# Swap by swap: a minibinder against pyrophosphatase PpaX

The target was pyrophosphatase PpaX from Alphaproteobacteria.

Target sequence: MYLIVFDCDGTLADSQDNIMIGFTAAYRSVDLPVPSRDQILSTVGLTLNVAFEQLLGHSDPELIAKLVKGYQQVVWDMRSKGRDYDPLYDGALEALNALAEREDVLLGVATGKHSRGMKHLIGLHGLEGFFTTMQTADVAPSKPNPGMIFQAMSETGVDLENTIMIGDTTFDMQMARNAGVESIGVTWGYHSAKDVKNAGASYVIDHFNELIPVLSKHFSWNKEAA

Starting minibinder: DDDDDERVEEAKRLLEEIAENEDDEDKQEELLEEMLEMVEGFNPKELRKIIEYINELIKEVLRDHDHDEKSKEQRFKILRLMKRAQRKLRKLLR

The two are predicted to dock like this:
Amino acid sequence: MYLIVFDCDGTLADSQDNIMIGFTAAYRSVDLPVPSRDQILSTVGLTLNVAFEQLLGHSDPELIAKLVKGYQQVVWDMRSKGRDYDPLYDGALEALNALAEREDVLLGVATGKHSRGMKHLIGLHGLEGFFTTMQTADVAPSKPNPGMIFQAMSETGVDLENTIMIGDTTFDMQMARNAGVESIGVTWGYHSAKDVKNAGASYVIDHFNELIPVLSKHFSWNKEAA
Amino acid sequence: DDDDDERVEEAKRLLEEIAENEDDEDKQEELLEEMLEMVEGFNPKELRKIIEYINELIKEVLRDHDHDEKSKEQRFKILRLMKRAQRKLRKLLR
Repeated sequence: MYLIVFDCDGTLADSQDNIMIGFTAAYRSVDLPVPSRDQILSTVGLTLNVAFEQLLGHSDPELIAKLVKGYQQVVWDMRSKGRDYDPLYDGALEALNALAEREDVLLGVATGKHSRGMKHLIGLHGLEGFFTTMQTADVAPSKPNPGMIFQAMSETGVDLENTIMIGDTTFDMQMARNAGVESIGVTWGYHSAKDVKNAGASYVIDHFNELIPVLSKHFSWNKEAA
Repeated sequence: DDDDDERVEEAKRLLEEIAENEDDEDKQEELLEEMLEMVEGFNPKELRKIIEYINELIKEVLRDHDHDEKSKEQRFKILRLMKRAQRKLRKLLR
């Protein structure tokens, strides 16, 4: 059995507009200047409290709690009104479907999203049943802590050498390295190809149509042509 | 509500029975068709509960690997049936 673990934001789903709305609302709720788009997007993949701590440059648990609340209120309000829109990246659904057809492959998620947000995205895109394990902000320590990978492996019984992480940020690559699993960096997300390579990506791909060829070479799947 | 919970548990029992009949492919297929007929009228919340339960069964089957090298083919058959059930349940959600 193989376990393929995906990040969500910046890997499967293009979430940048909703993330910017949420961060903007959070900072305005506490009357602080909104960080630049580049600063905010650089923290995507971390849990909200860790992202805010990094953007603030110091620990202030009371202020961070207010920022998290402000973010969540706006994002969850948008979802209740059907106004959120996080499209899948080109080729993501096709890749997930092709992997799901393999009887020896399980799919997982390791995301800085809350479980409620991940379940909403699954419903939005018809992804029910694709992910056997979902590691979210409310059940695991933030990346680059390896805990999400370890919990995903424990839940599925899949060994370290048969597990691989797919992500777009240095946080994903570092999490994989800290867990001792191999990783594939994608170039269409929030961090640069250079940064994910330097953070330890075992492979780098430019589109989802490259994913199965790379997995086939990595795991020696004889029927998957490169 | 309480009646919905009872029919969800009935569907779960059919899925458990599939896993318990490791050596009988005809019974496995019969039980799967019975479950799929039962759930045709279920609401989306109930269907999601069953989809999530199938993932728990898959994980349970995989954790029992100490018996595995002799029954690996039987486990792959059950896994394939469980994945097929999930695929069909996902179509009902649409």

All structures and effects on binding described here were computed, and none was measured.

## 1. R80L and K83G

Swapping R80L and K83G into binder helix 4 gave a large predicted loss. K83 had hydrogen-bonded to the backbone of target V105 and rested against L106, whereas R80 had only grazed target E103. The variant could not be placed reliably. Glycine removes the side chain and tends to weaken helices, making K83G the likelier cause. The starting design remained the running best.

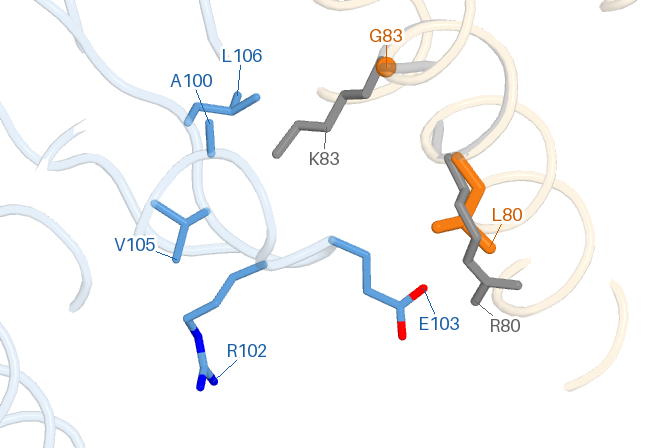
K83G and R80L, laid onto the earlier pose, with old side chains gray, new ones orange, and target A100, R102, E103, V105 and L106 blue. These views use one predicted model apiece and draw its polar contacts as dashes; the text goes by what most predictions agree on, which may be fewer bonds.

## 2. R63K and R90F

R63K in helix 3 and R90F in helix 4 were predicted to be tolerated, with no real change, and were not kept. Neither residue at binder position 63 engaged the target steadily. The phenylalanine retained R90's contact with target F130 and added G129, while binder K72 and R84 formed salt bridges to target D159 and E103. These extra contacts did not translate into a better design.

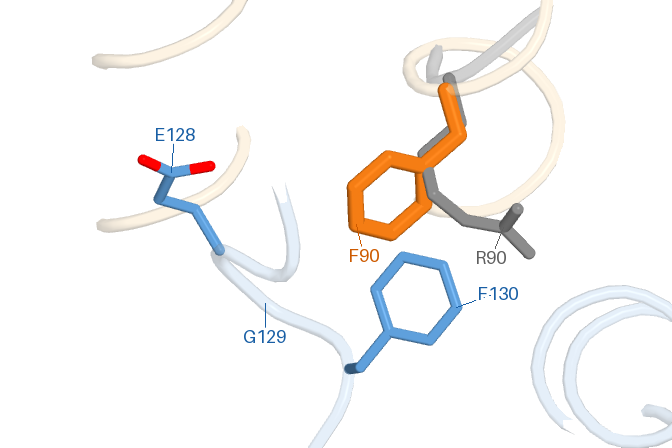
R90F near target E128, G129 and F130, with the old binder laid onto the new pose.

## 3. F76M and K83W

The helix 4 swaps F76M and K83W were predicted to be severely damaging and were discarded. F76 had lain against target M1, and K83 had reached target V105 and L106, but no dependable binding arrangement emerged for the variant. A bulky tryptophan may not have fitted where a slender lysine reached the backbone, although F76M could also have contributed.

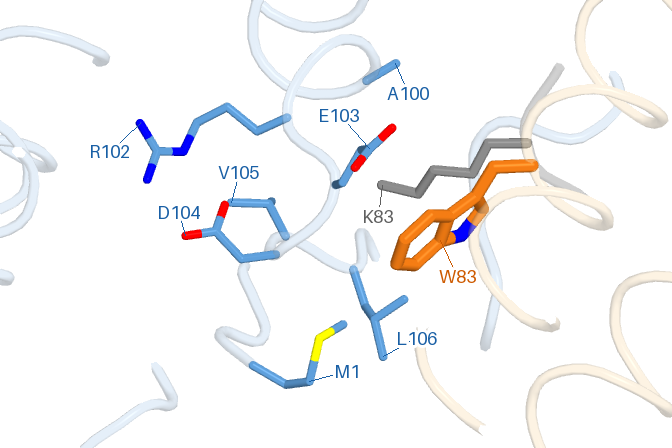
K83W among target M1, A100, E103, V105 and L106.

## 4. R63Y and R80L

Combining R63Y with R80L brought neither a predicted gain nor a loss, so the running best stood. Binder position 63 still had no steady partner, and L80 leaned on target E103, which the arginine had only brushed. Since R80L was tolerated here, K83G probably drove the loss in design 1.

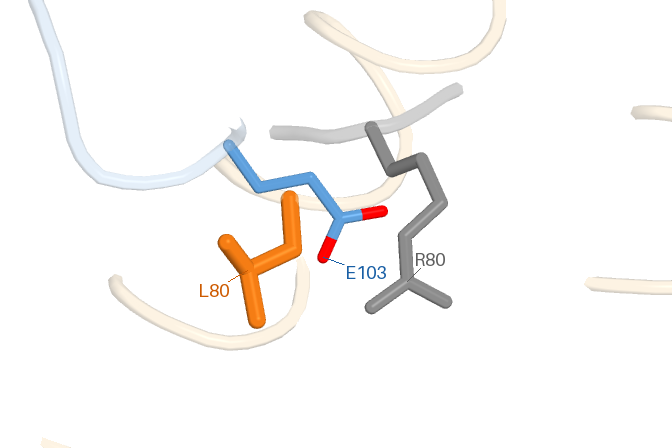
R80L beside target E103.

## 5. R87L and L93F

R87L and L93F, both in helix 4, were predicted to be neutral and were not adopted. Leucine kept R87's packing against target E101 but could not keep its salt bridge. F93 just reached target E128, where L93 had lacked any stable contact. New links from binder K72 to target D159 and from binder R90 to the target G129 backbone may have offset the missing charge pair.

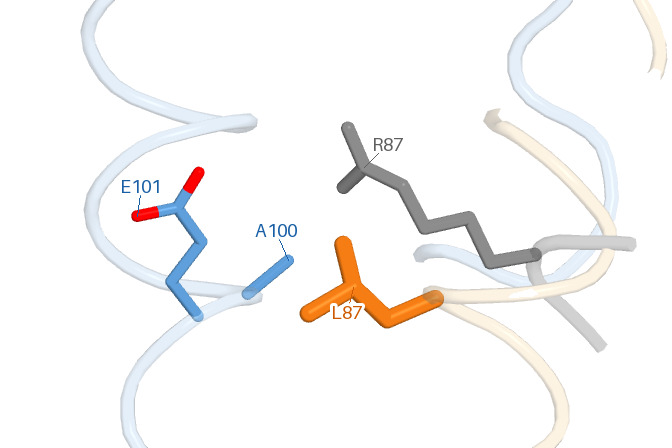
R87L beside target A100 and E101.

## 6. L31A and M82L

L31A in helix 2 and M82L in helix 4 produced a predicted gain, and this design became the running best. Neither position touched the target consistently before or after, so contacts did not explain the result. An effect on the binder's own helix packing was possible, but neither swap was tested alone.

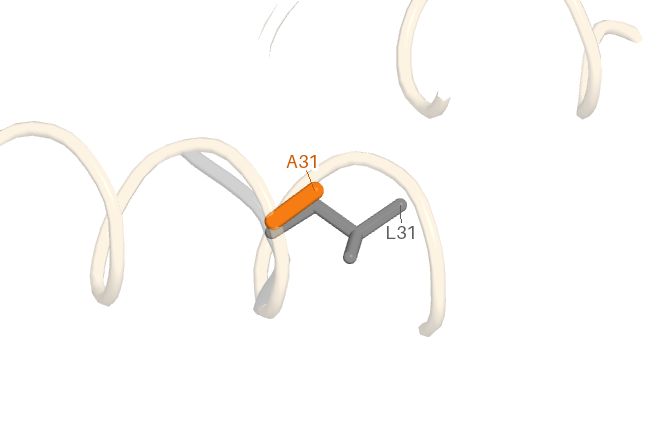
L31A, with the old binder laid onto the new pose and no target residue near enough to draw.

## 7. L62H and R90F

L62H in helix 3, together with R90F, was predicted to be highly advantageous, and both swaps were carried forward. L62 had simply rested on target T156. Histidine kept that contact, extended it to target G157 and hydrogen-bonded to the target S154 backbone, something a leucine side chain cannot do.

F90 covered target A100 and G129 as well as the F130 that arginine had touched. Binder I51 also settled against target G129, and binder N55 formed hydrogen bonds to the G129 backbone and target T132. Because design 2 had included R90F without benefit, histidine seemed the likelier source of the gain, though the two may have cooperated.

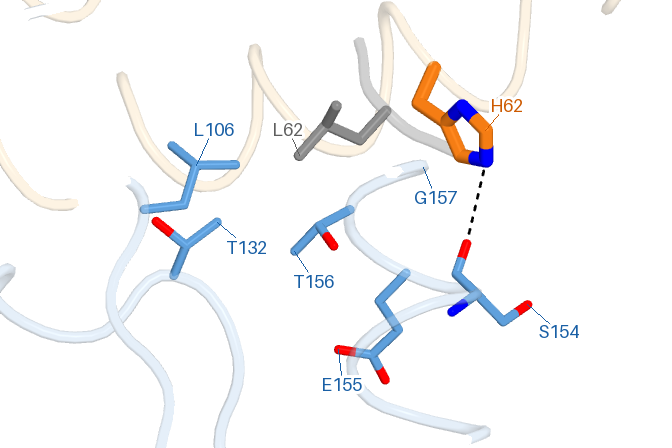
L62H with target L106, T132, S154, E155, T156 and G157.

## 8. F76H

On its own, F76H in helix 4 caused a predicted loss and was dropped. The phenylalanine had packed against target M1, but histidine found no lasting contact. Binder K72, L79 and R80 also lost their contacts with target D159, M1 and E103, respectively. A smaller, more polar ring probably suited the greasy methionine less well, loosening this stretch of the helix.

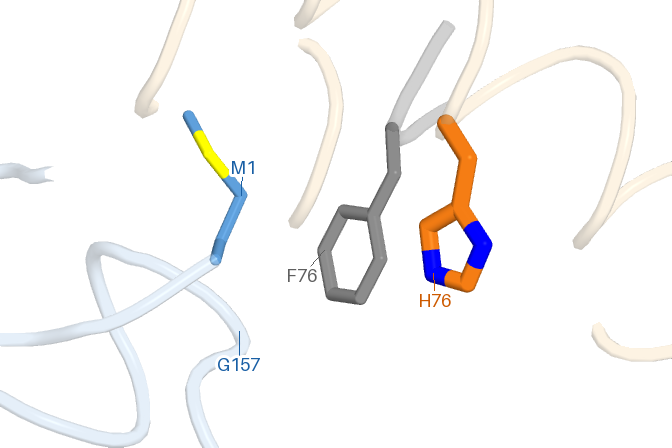
F76H near target M1 and G157.

## 9. N55Q and K91H

A large predicted loss followed N55Q in helix 3 and K91H in helix 4, leaving the running best unchanged. N55 had hydrogen-bonded to target T132 and the G129 backbone; glutamine, one methylene longer, bonded to the target F131 backbone instead. K91's salt bridge to target E101 vanished, and H91 had no steady partner. Binder R48, I51 and I58 lost packing contacts, which new contacts from binder H62, F76 and F90 apparently could not make up for.

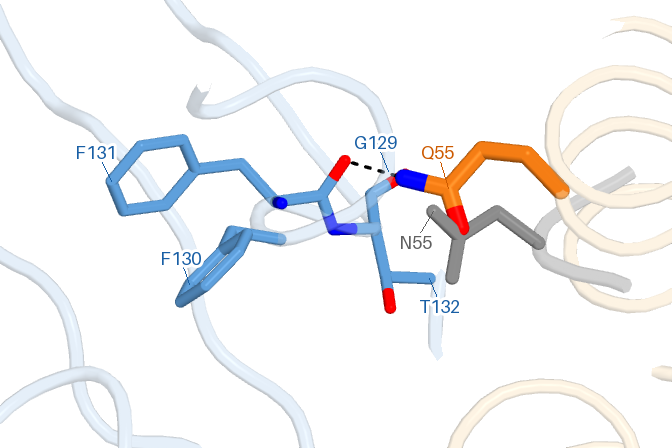
N55Q beside target G129, F130, F131 and T132.

## 10. I51N and K59Q

The helix 3 pair I51N and K59Q was predicted to be damaging and was set aside. I51 had sat against target G129, while K59 had hydrogen-bonded to the target T132 backbone and lain along T132 and E155. Neither replacement held a contact, and the binder adopted a different pose. Losing either the nonpolar isoleucine or the long, positive lysine could have been responsible.

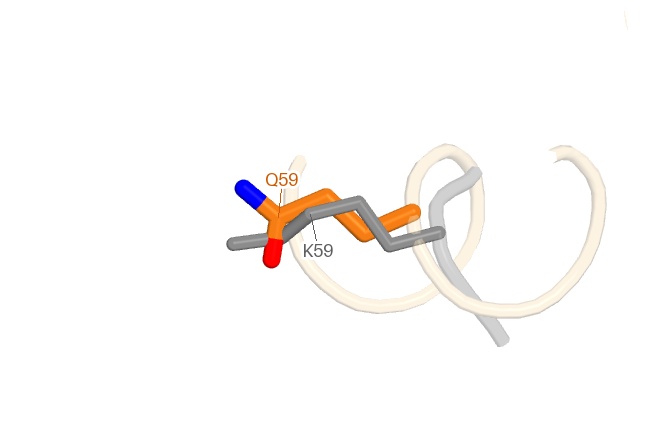
K59Q, with the old binder laid onto the new pose and no target residue within drawing distance.

## 11. K91H

K91H alone yielded a predicted gain and joined the running best. The lysine's salt bridge to target E101 gave way to a hydrogen bond and packing against the same glutamate. A less flexible ring offering both kinds of contact may have suited that spot better. The result also pointed to N55Q, alone or in combination, as the problem in design 9.

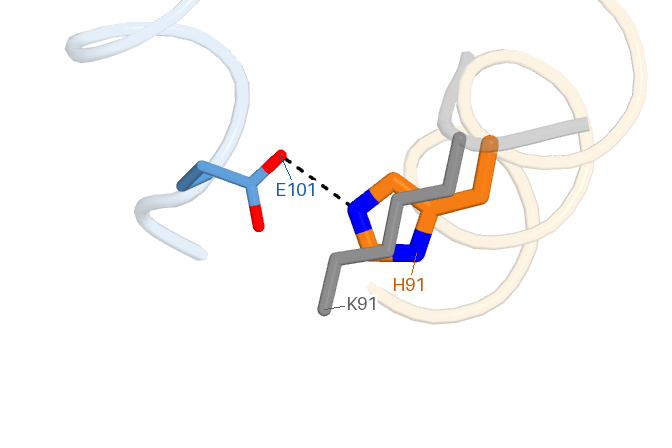
K91H beside target E101.

## 12. D5R and H62L

D5R in helix 1 and the reversal H62L were predicted to be strongly damaging, and neither was retained. Binder position 5 made no stable target contact in either form. Leucine at 62 touched only target T156, giving up G157 and the S154 backbone bond, while binder N55 and I58 each lost a contact with target T132. This supported the inference that H62 helped seat helix 3.

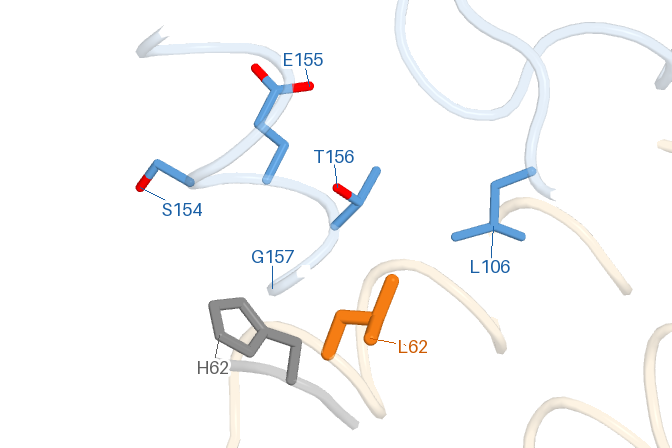
H62L with target L106, S154, E155, T156 and G157.

## 13. I58K

The single helix 3 swap I58K led to a large predicted loss and was rejected. Isoleucine had nestled against target L106 and T132, whereas lysine only skimmed T132. Binder N55 also let go of T132, and binder K59 of target E155, although helix 4 picked up contacts with target G157 and R102. A charged side chain was probably a poor match for the nonpolar surface of L106.

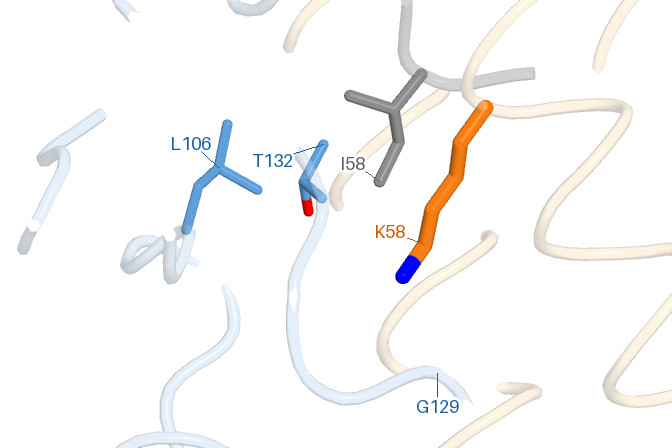
I58K near target L106, G129 and T132.

## 14. R80E and Q86D

Introducing R80E and Q86D into helix 4 was predicted to be very damaging, so the running best stayed. R80 had rested on target E103, and Q86 had lightly touched target G129. No trustworthy pose was found for the variant. Repulsion from acidic target residues such as E103 and D104 was a plausible cause, consistent with neutral leucine having been tolerated at 80, but aspartate at 86 could also have weakened the helix.

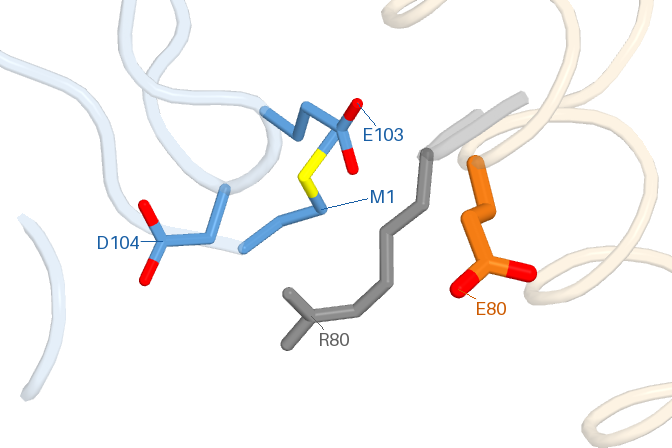
R80E near target M1, E103 and D104.

## 15. F76M and R94S

F76M, paired with R94S at the binder's C-terminal end, resulted in a predicted loss and was not kept. Methionine still touched target M1, as phenylalanine had, though binder R80 slipped off target E103. Serine, presumably too short, lost R94's hydrogen bond and packing with target N97 and its salt bridge to target E101. That was the more visible change, but the swaps' effects could not be separated.

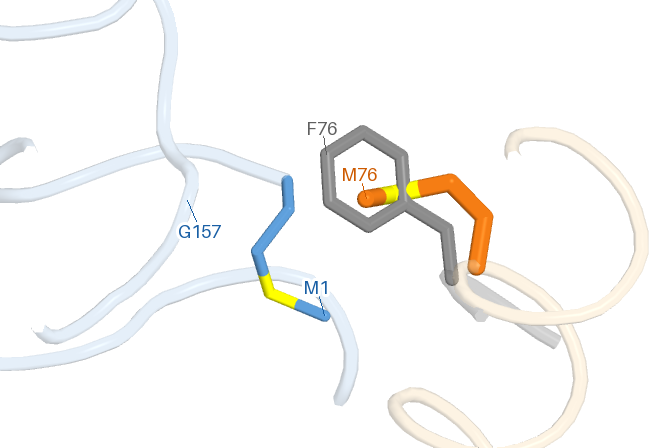
F76M near target M1 and G157.

## 16. H62L and K72R

H62L with the helix 4 swap K72R gave a large predicted loss, and both were discarded. Arginine preserved K72's salt bridge to target D159. Leucine again kept only target T156, and binder N55 and I58 lost packing on target T132, with I58 also leaving target L106. Binder K59 gained contact with T132 to little apparent effect. As the swap shared with design 12, H62L was the probable cause.

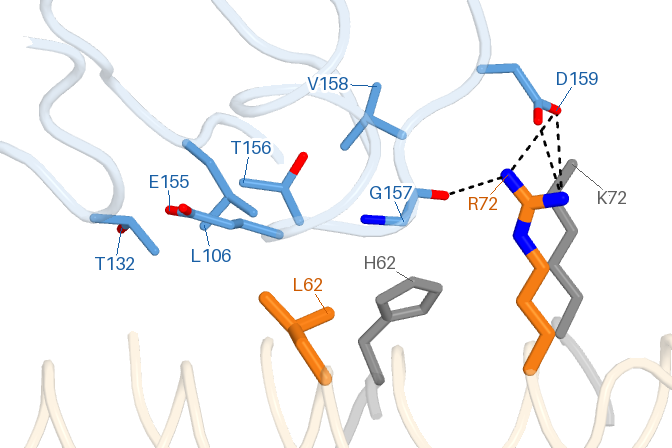
H62L and K72R with target L106, T132, T156, G157 and D159.

## The final design and what the target favors

Design 11 was the overall best, a large predicted gain over the start, with a confidently modelled interface. It carried L31A, L62H, M82L, R90F and K91H.

Final minibinder: DDDDDERVEEAKRLLEEIAENEDDEDKQEEALEEMLEMVEGFNPKELRKIIEYINELIKEVHRDHDHDEKSKEQRFKILRLLKRAQRKLFHLLR

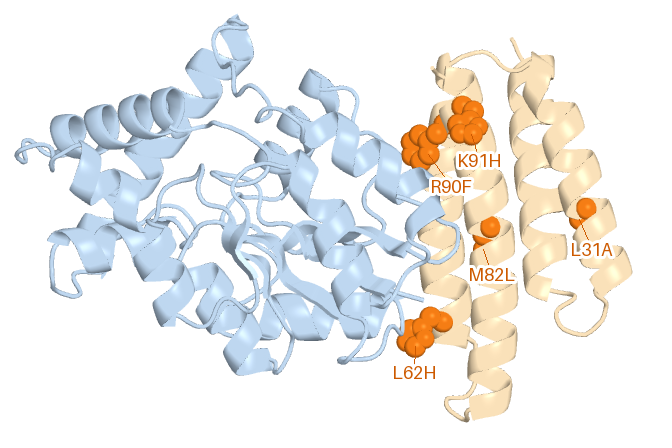
The final complex, with the target pale blue, the binder pale orange and the side chains that differ from the start as orange spheres.

On binder helix 3, the predictions favored polar groups that reached the target's backbone, supported by nonpolar packing. This meant histidine at 62 for target S154, T156 and G157, asparagine at 55 for target G129 and T132, and isoleucine at 58 for target L106 and T132. Binder I51 and K59 added contacts, though they were only tested together.

On helix 4, they favored phenylalanine at 76 against target M1, lysine at 83 reaching the target V105 backbone, and histidine at 91 against target E101. Binder F90 covered target A100, G129 and F130, although its separate benefit was not established. Positive side chains at binder positions 72, 84, 87 and 94 complemented target D159, E103 and E101, but leucine had been tolerated at 80 and 87 in the starting design.

The predictions argued most directly against lysine at 58 and histidine at 76. Paired swaps also suggested avoiding leucine at 62, a longer amide at 55, glycine or tryptophan at 83, a short side chain at 94, and added acidic residues along the target-facing side of helix 4.